A tyrosine on one of the target's strands sits at the heart of this site, where residues from two nanobody loops meet it. The target is an HP0268 domain-containing protein from Sulfurimonas, and the sequence may be just one domain of it.

Target sequence: MDLKFARTDLDAKPKKADLAKLDAEVAKNDSIIFYFDRENSHKDLLELQDHYEAMGKSFYMSEVKYGLSDNDYMYQVHIMS

Starting nanobody (VHH): QLQLVESGGGLVQAGGSLRLSCTASGRFIVIGWFRQGPGKEREFVARIDWNGGVTYYADSVKGRFTISRDNAKNTLYLQMNSLKSEDTAVYYCAAQLEGGGFEESDYGSWGKGTRVTVSS

The two are predicted to dock like this:
């Protein structure tokens, strides 16, 4: 699973998201939202979903647009206990 | 680089209200407020996402403080009601250009701060 955080500048290289750090944040919060980059594969995002659902969390994902361009989107992921 | 400029700090009597503002020079994923009281570590206060729909508050301010934004002005507000002496601090505007984590280290852009003093 090779996850990247969303970026505000599409010319910049997206920053790697460390799964252990995500897990720590999820454990601290009953409800948390992360923003993942458009370059993440659907397979990796489904693996992330499986990971949190196996821990008994609810996982919701949607595409959201930051701006007017079709390329200016990101994945909003909401993880709840 | 994202520039953040806070304003609205000052001296206020306990039980009073104050509104802080932060103007951002560009785009962000998450923007919010931290504060550092005398002799204390800097702590999270509140945050709001880029589209204005999702907010989080520290327990110590929940129900008293409201974070909001003016989309047209790219400006963040913190409405502080029912102020207590323990709310005395330098308040920092901070933003994340990536992600959405909750640790202070996840915020890559910071303002210089605005001082709030709550007198008894």
């Amino acid at each position: 699973m090779d996850l990247k955080f969303a970026r505000t500048d599409l010319d910049a290289k997206p920053k790697k998201a460390d799964l252990a750090k995500l897990d720590a944040e999820v454990a601290k919060n009953d409800s948390i939202i992360f923003y993942f980059d458009r370059e993440n594969s659907h397979k990796d995002l489904l693996e992330l979903q499986d990971h949190y659902e196996a821990m008994g969390k609810s996982f919701y994902m949607s595409e959201v647009k930051y701006g007017l361009s079709d390329n200016d989107y990101m994945y909003q992921v909401h993880i709840m206990s | 680089q994202l520039q953040l400029v806070e304003s609205g700090g000052g001296l206020v009597q306990a039980g009073g209200s104050l509104r802080l503002s932060c103007t951002a020079s560009g785009r962000f994923i998450v923007i919010g407020w931290f504060r550092q009281g005398p002799g204390k570590e800097r702590e999270f206060v509140a945050r709001i996402d880029w589209n204005g729909g999702v907010t989080y508050y520290a327990d110590s301010v929940k129900g008293r403080f409201t974070i909001s934004r003016d989309n047209a002005k790219n400006t963040l507000y913190l409405q502080m009601n029912s102020l207590k002496s323990e709310d005395t601090a330098v308040y920092y505007c901070a933003a994340q250009l990536e992600g959405g984590g909750f640790e202070e280290s996840d915020y890559g852009s910071w303002g210089k701060g605005t001082r709030v003093t709550v007198s008894s």

All structures and effects here come from comparing computed complexes, and none is measured. Numbering runs sequentially along each chain and follows no antibody scheme.

The tyrosine is target Tyr35, met by binder Ile29 from CDR1 and Asp49 and Trp50 from CDR2. CDR1 also reaches the target loop bearing Tyr66, while CDR3 reaches the helix bearing Lys21 and Glu25. Each round makes one swap in the parent, the best design so far.

## Round 1: L97F

L97F, in CDR3, leaves predicted affinity about the same. Leucine only grazes target Ala6, Arg7 and Thr8, and the larger phenylalanine does no more. The parent keeps Leu97.

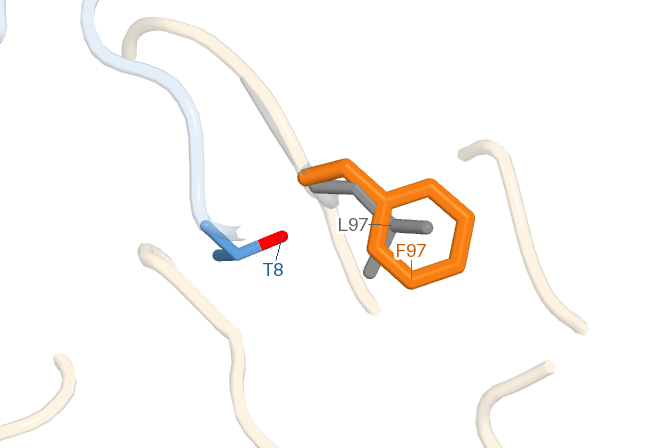
L97F is shown with the old side chain in gray, the new one in orange and target Thr8 in blue. The close-ups each come from a single predicted structure, whose polar contacts are dashed; some don't hold up in repeat predictions, and the text doesn't count them.

## Round 2: N51R

N51R, in CDR2, is predicted to boost binding. Asparagine has no consistent partner, whereas arginine lies against target Tyr35 and Val64, so its longer reach probably matters more than its charge. Elsewhere, binder Tyr56 gains contact with target Asn29, binder Ile29 leaves target Tyr66, and binder Asp106 loses its salt bridge to target Lys21. The swap is carried forward.

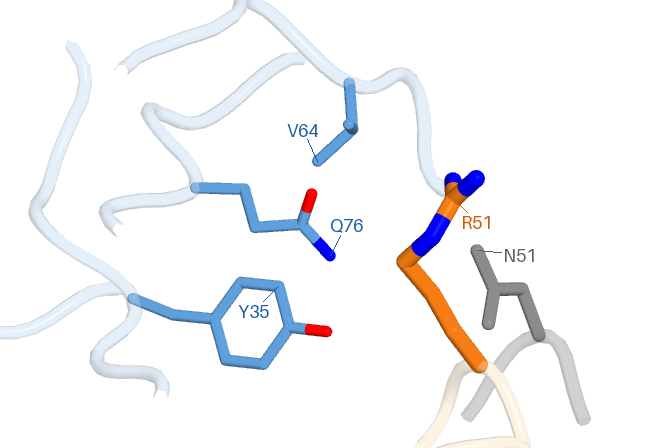
N51R is shown with target Tyr35, Val64 and Gln76.

## Round 3: F28D

With F28D, in CDR1, the modelled interface deteriorates sharply. Binder Phe28 hydrogen-bonds to target Tyr66 through its backbone, and the variant cannot be placed reliably. Because that bond does not use the side chain, the ring may serve to hold the loop in shape, which a small charged group would do poorly.

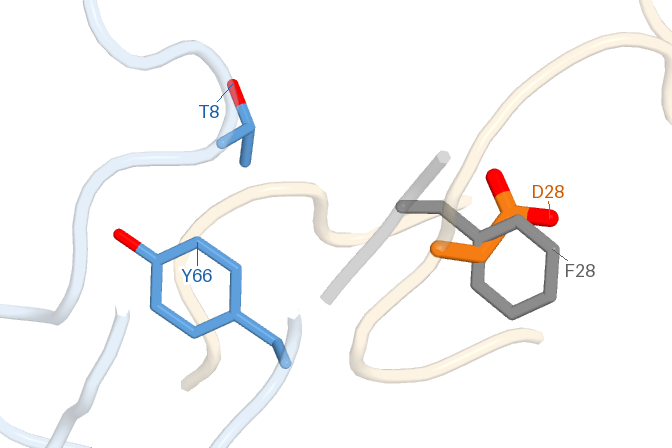
F28D is shown with target Thr8 and Tyr66.

## Round 4: F28P

F28P underperforms the parent by a wide margin in silico, and no dependable pose emerges. Proline removes the aromatic ring, restricts the backbone and lacks an amide hydrogen. Any of these could upset the backbone bond to target Tyr66. Binder Phe28 stays.

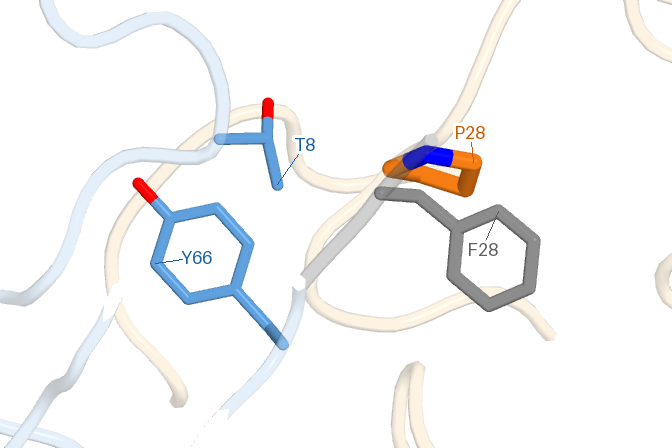
F28P is shown with target Thr8 and Tyr66.

## Round 5: R27Y

R27Y, in CDR1, is predicted to diminish binding greatly. The parent's arginine rests against target Thr8 and Tyr66 and forms a salt bridge with Asp72. The variant's placement is uncertain, but a rigid, neutral ring seems a poor substitute for a flexible, positive side chain here.

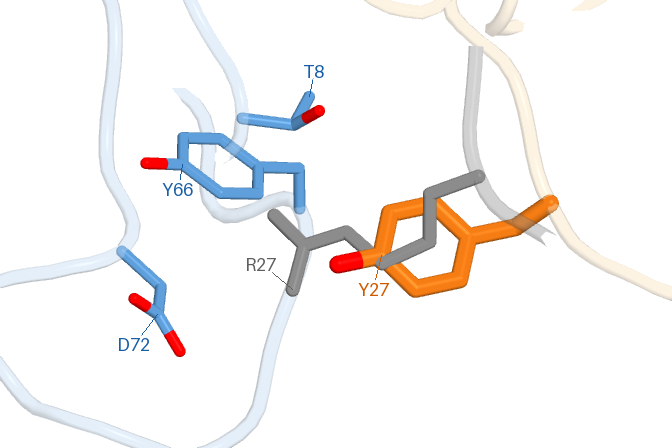
R27Y is shown with target Thr8, Tyr66 and Asp72.

## Round 6: G99L

After G99L, in CDR3, predicted affinity decreases steeply. Binder Gly99 shares a backbone-to-backbone hydrogen bond with target Ala6, and the leucine variant finds no settled position. Where the main chains run this close, leucine's branched shape may be hard to accommodate. The swap is dropped.

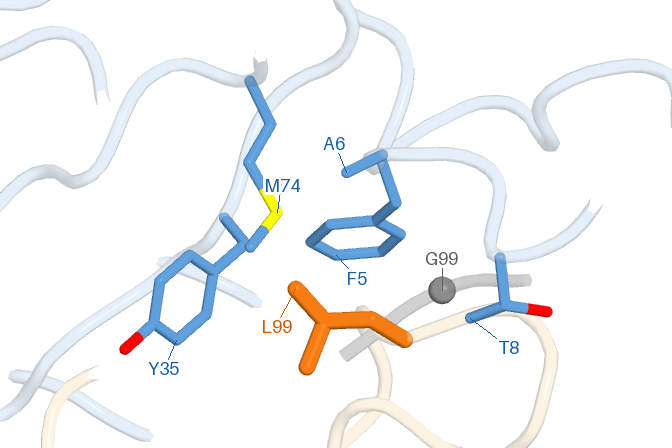
G99L is shown with target Phe5, Ala6, Thr8, Tyr35 and Met74.

## Round 7: L97I

L97I underperforms in silico. In the current parent, the Leu97 backbone hydrogen-bonds to target Thr8, and isoleucine keeps the same bonds, so the contacts do not explain the loss. Since phenylalanine is tolerated in round 1, branching right beside the backbone may be the difficulty.

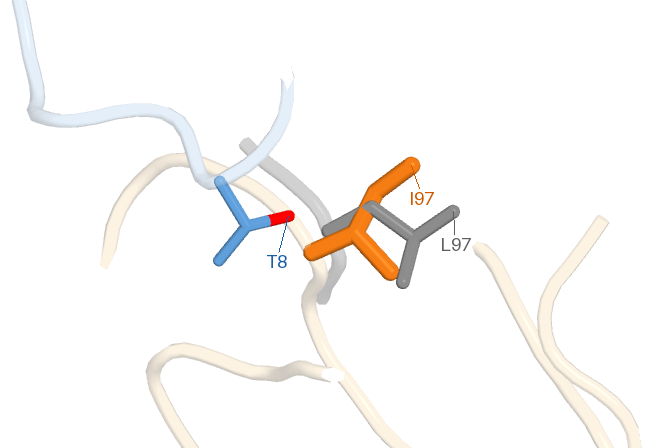
L97I is shown beside target Thr8.

## Round 8: D106I

D106I, late in CDR3, brings a large decrease in predicted affinity. Binder Asp106 only brushes target Lys15 in this parent, yet the variant has no trustworthy pose. So faint a contact does not account for the result; the aspartate may instead support the loop's shape or complement nearby positive charge.

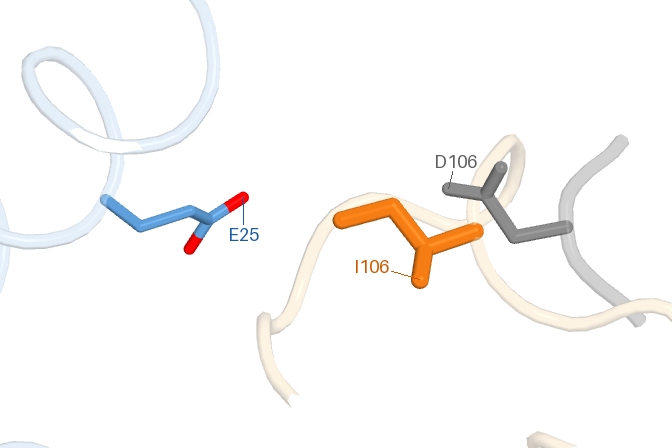
D106I is shown with target Glu25.

## Round 9: I29E

I29E, in CDR1, makes the modelled interface deteriorate badly. Isoleucine nestles among target Ala6, Arg7, Thr8, Tyr35 and Met74, while the glutamate variant cannot be positioned with confidence. Burying a charge in this partly hydrophobic recess is probably costly.

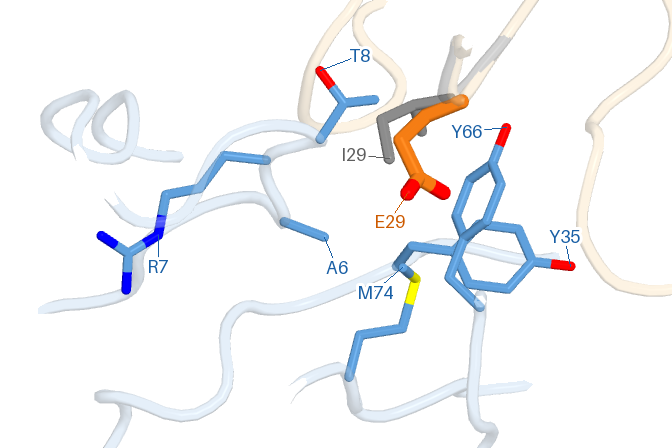
I29E, laid onto the parent's pose, is shown with target Ala6, Arg7, Thr8, Tyr35, Tyr66 and Met74.

## Round 10: R27K

R27K is predicted to diminish binding. Lysine keeps arginine's contacts with target Thr8 and Tyr66 but loses the salt bridge to Asp72. Positive charge alone seems insufficient in this pose, and arginine's longer reach and broad guanidinium group may be what secure the pairing. The parent retains Arg27.

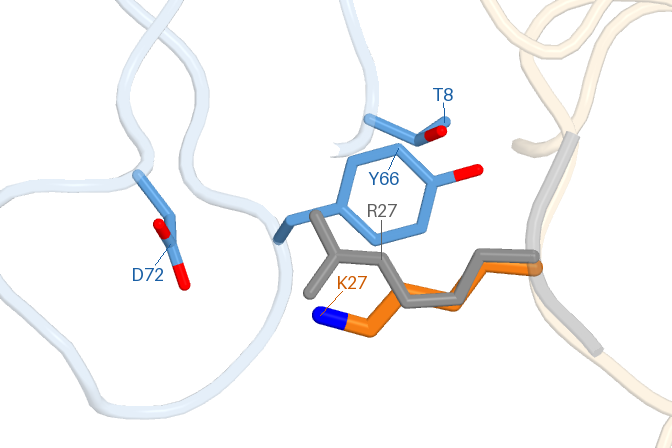
R27K is shown with target Thr8, Tyr66 and Asp72.

## Round 11: I29L

With I29L, predicted affinity decreases sharply. Isoleucine's fit between the target's Ala6 to Thr8 loop, Tyr35 and Met74 gives way to an unreliable pose. Leucine has the same size and similar hydrophobicity, which suggests that this position depends on exact shape as well as nonpolar character.

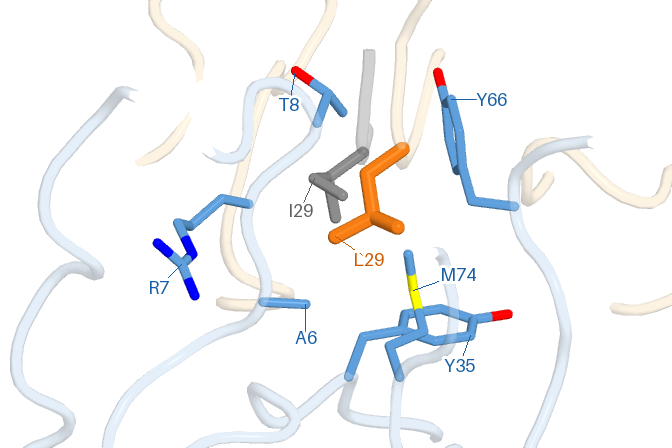
I29L is shown with target Ala6, Arg7, Thr8, Tyr35, Tyr66 and Met74.

## Round 12: G101N

G101N, in CDR3, performs on a par with the parent in silico. Glycine scarcely reaches target Phe5, while asparagine lies against both Phe5 and Lys21. Binder Phe102 gains contact with target Phe34, but binder Arg51 loses target Tyr35 and binder Glu98 loses target Lys15. These changes may cancel out, and the swap is not kept.

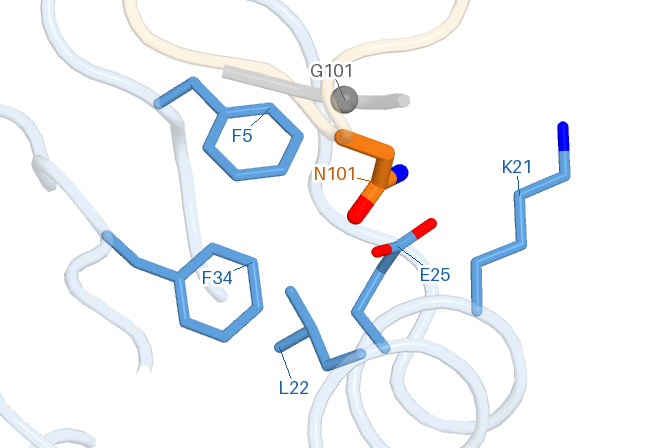
G101N is shown with target Phe5, Lys21, Leu22, Glu25 and Phe34.

## Round 13: W50Y

With W50Y, in CDR2, the modelled interface deteriorates. Tryptophan spans target Tyr35, Val64, Lys65, Tyr66 and Met74. Tyrosine adds a hydrogen bond to the Lys65 backbone but gives up Val64, and binder Tyr56 parts from target Asn29. The new bond apparently cannot replace the larger ring's coverage, so binder Trp50 stays.

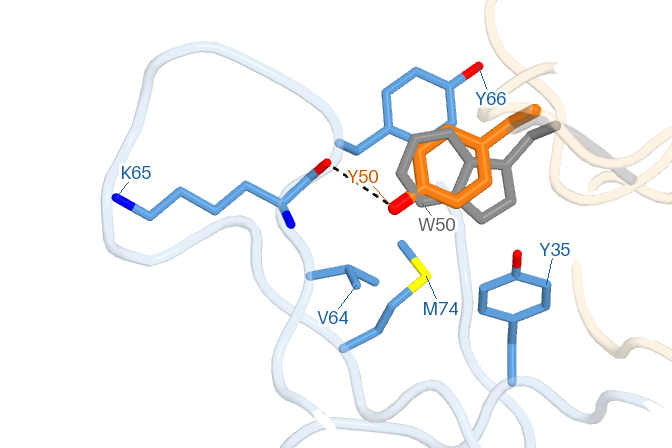
W50Y is shown with target Tyr35, Val64, Lys65, Tyr66 and Met74.

## Round 14: I29P

I29P is predicted to diminish binding severely, and the variant has no well-defined placement. Proline probably bends CDR1 and underfills the space isoleucine occupies beside target Tyr35 and Met74. Together with the glutamate and leucine results, this points to a close fit around binder Ile29.

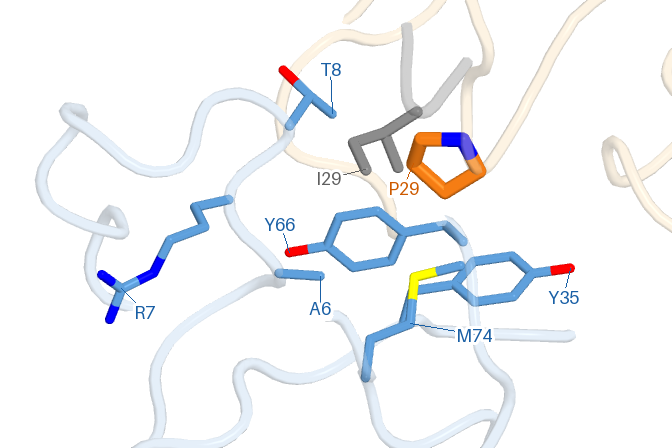
I29P is shown with target Ala6, Arg7, Thr8, Tyr35, Tyr66 and Met74.

## Round 15: G101F

G101F outperforms the parent in silico. Where glycine hardly meets target Phe5, the new ring settles among Phe5, Ala17, Asp18, Lys21, Leu22 and Phe34. It likely fills a largely hydrophobic hollow beside the helix that the smaller, polar asparagine only partly reaches.

The pose also shifts. Binder Asp49 gains contact with target Ile33, binder Phe102 meets target Phe34, and binder Asp106 forms a salt bridge with target Lys15. In CDR1, Arg27 loses target Thr8 and the Asp72 salt bridge, and Phe28 loses its backbone bond to target Tyr66. This variant becomes the parent.

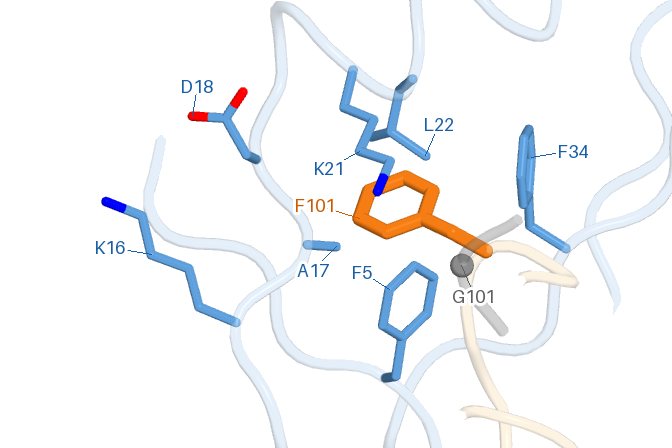
G101F is shown with target Phe5, Lys16, Ala17, Asp18, Lys21, Leu22 and Phe34.

## Round 16: D49E

D49E, in CDR2, causes a steep decrease in predicted affinity. Aspartate sits against target Ile33 and Tyr35 and hydrogen-bonds to the tyrosine. Glutamate keeps only Ile33, and binder Tyr56 loses target Asn29. With the charge unchanged, the extra methylene probably carries the carboxylate out of position. The parent keeps Asp49.

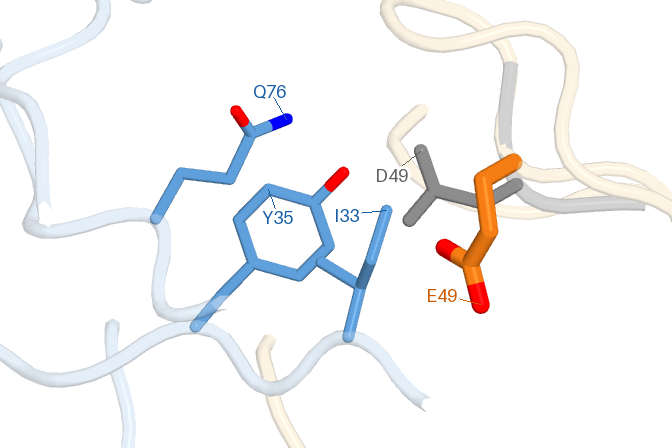
D49E is shown with target Ile33, Tyr35 and Gln76.

## Round 17: Y56V

Y56V, at the end of CDR2, makes little difference to predicted binding. Tyrosine leans on target Asn29 and Ile32 and hydrogen-bonds to the backbone of Ser31 and Ile33, whereas valine merely skims Asn29. Those contacts seem to contribute less than their appearance suggests. The parent is unchanged.

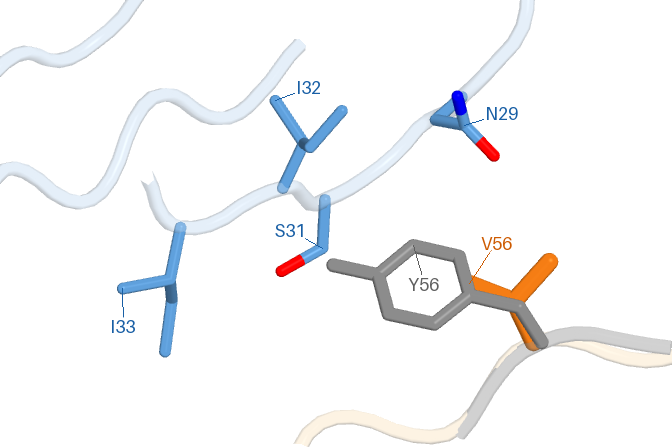
Y56V is shown with target Asn29, Ser31, Ile32 and Ile33.

## Round 18: G99M

With G99M, the modelled interface improves. Methionine preserves glycine's backbone bond to target Ala6 and adds contacts with Phe5, Ala6, Phe34 and Tyr35. Its flexible, unbranched chain may thread into a space that leucine cannot use.

Binder Ile29 regains target Ala6 and Thr8, and binder Arg51 regains target Tyr35. Binder Phe102 leaves target Ile32, and binder Glu103 and Asp106 lose salt bridges to target Lys21 and Lys15, respectively. The swap is kept.

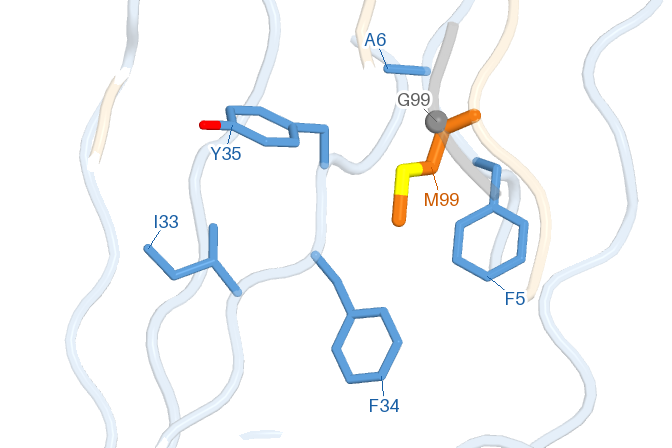
G99M is shown with target Phe5, Ala6, Ile33, Phe34 and Tyr35.

## What the target wants

The best design of the series is N51R/G99M/G101F, which far outperforms the start in silico and has a confidently predicted interface.

Final sequence: QLQLVESGGGLVQAGGSLRLSCTASGRFIVIGWFRQGPGKEREFVARIDWRGGVTYYADSVKGRFTISRDNAKNTLYLQMNSLKSEDTAVYYCAAQLEMGFFEESDYGSWGKGTRVTVSS

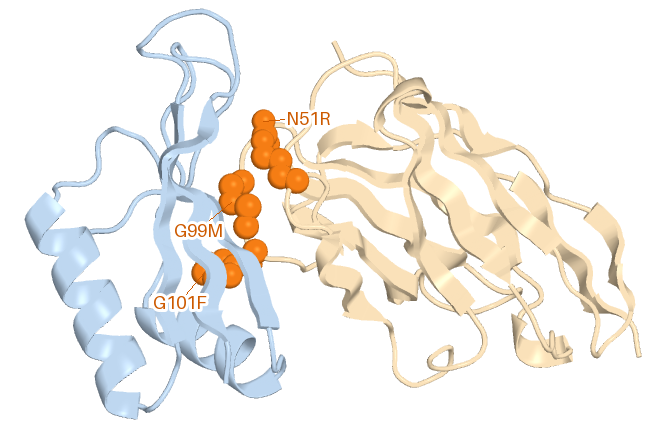
The whole final complex is shown with the target in pale blue, the binder in pale orange and the N51R/G99M/G101F side chains as orange spheres.

The predictions favor a binder that surrounds target Tyr35 with closely fitted side chains: isoleucine at 29, a short hydrogen-bonding aspartate at 49, and a long arginine at 51 that also reaches target Val64. In CDR3, they favor covering the hydrophobic surface around target Phe5 with unbranched methionine at 99 and an aromatic ring at 101. In the final model, binder Leu97, Glu98 and Met99 also hydrogen-bond to the target loop from Ala6 to Asp9, and binder Phe102 lies against target Glu25 and Phe34.

The predictions also favor keeping binder Arg27, Phe28, Trp50 and Asp106, although all are tested before the pose shifts, and only Arg27, against target Tyr66, is among the final model's main contacts. Binder positions 56 and 97 offer some latitude, accepting valine and phenylalanine, respectively, without gain.

The changes to avoid are acids or proline at binder positions 28 and 29, tyrosine at 27, leucine at 99 and isoleucine at 106. Conservative swaps deserve caution too: R27K, I29L, D49E, W50Y and L97I all decrease predicted affinity, which suggests that this target is as sensitive to a side chain's length and branching as to its chemical class.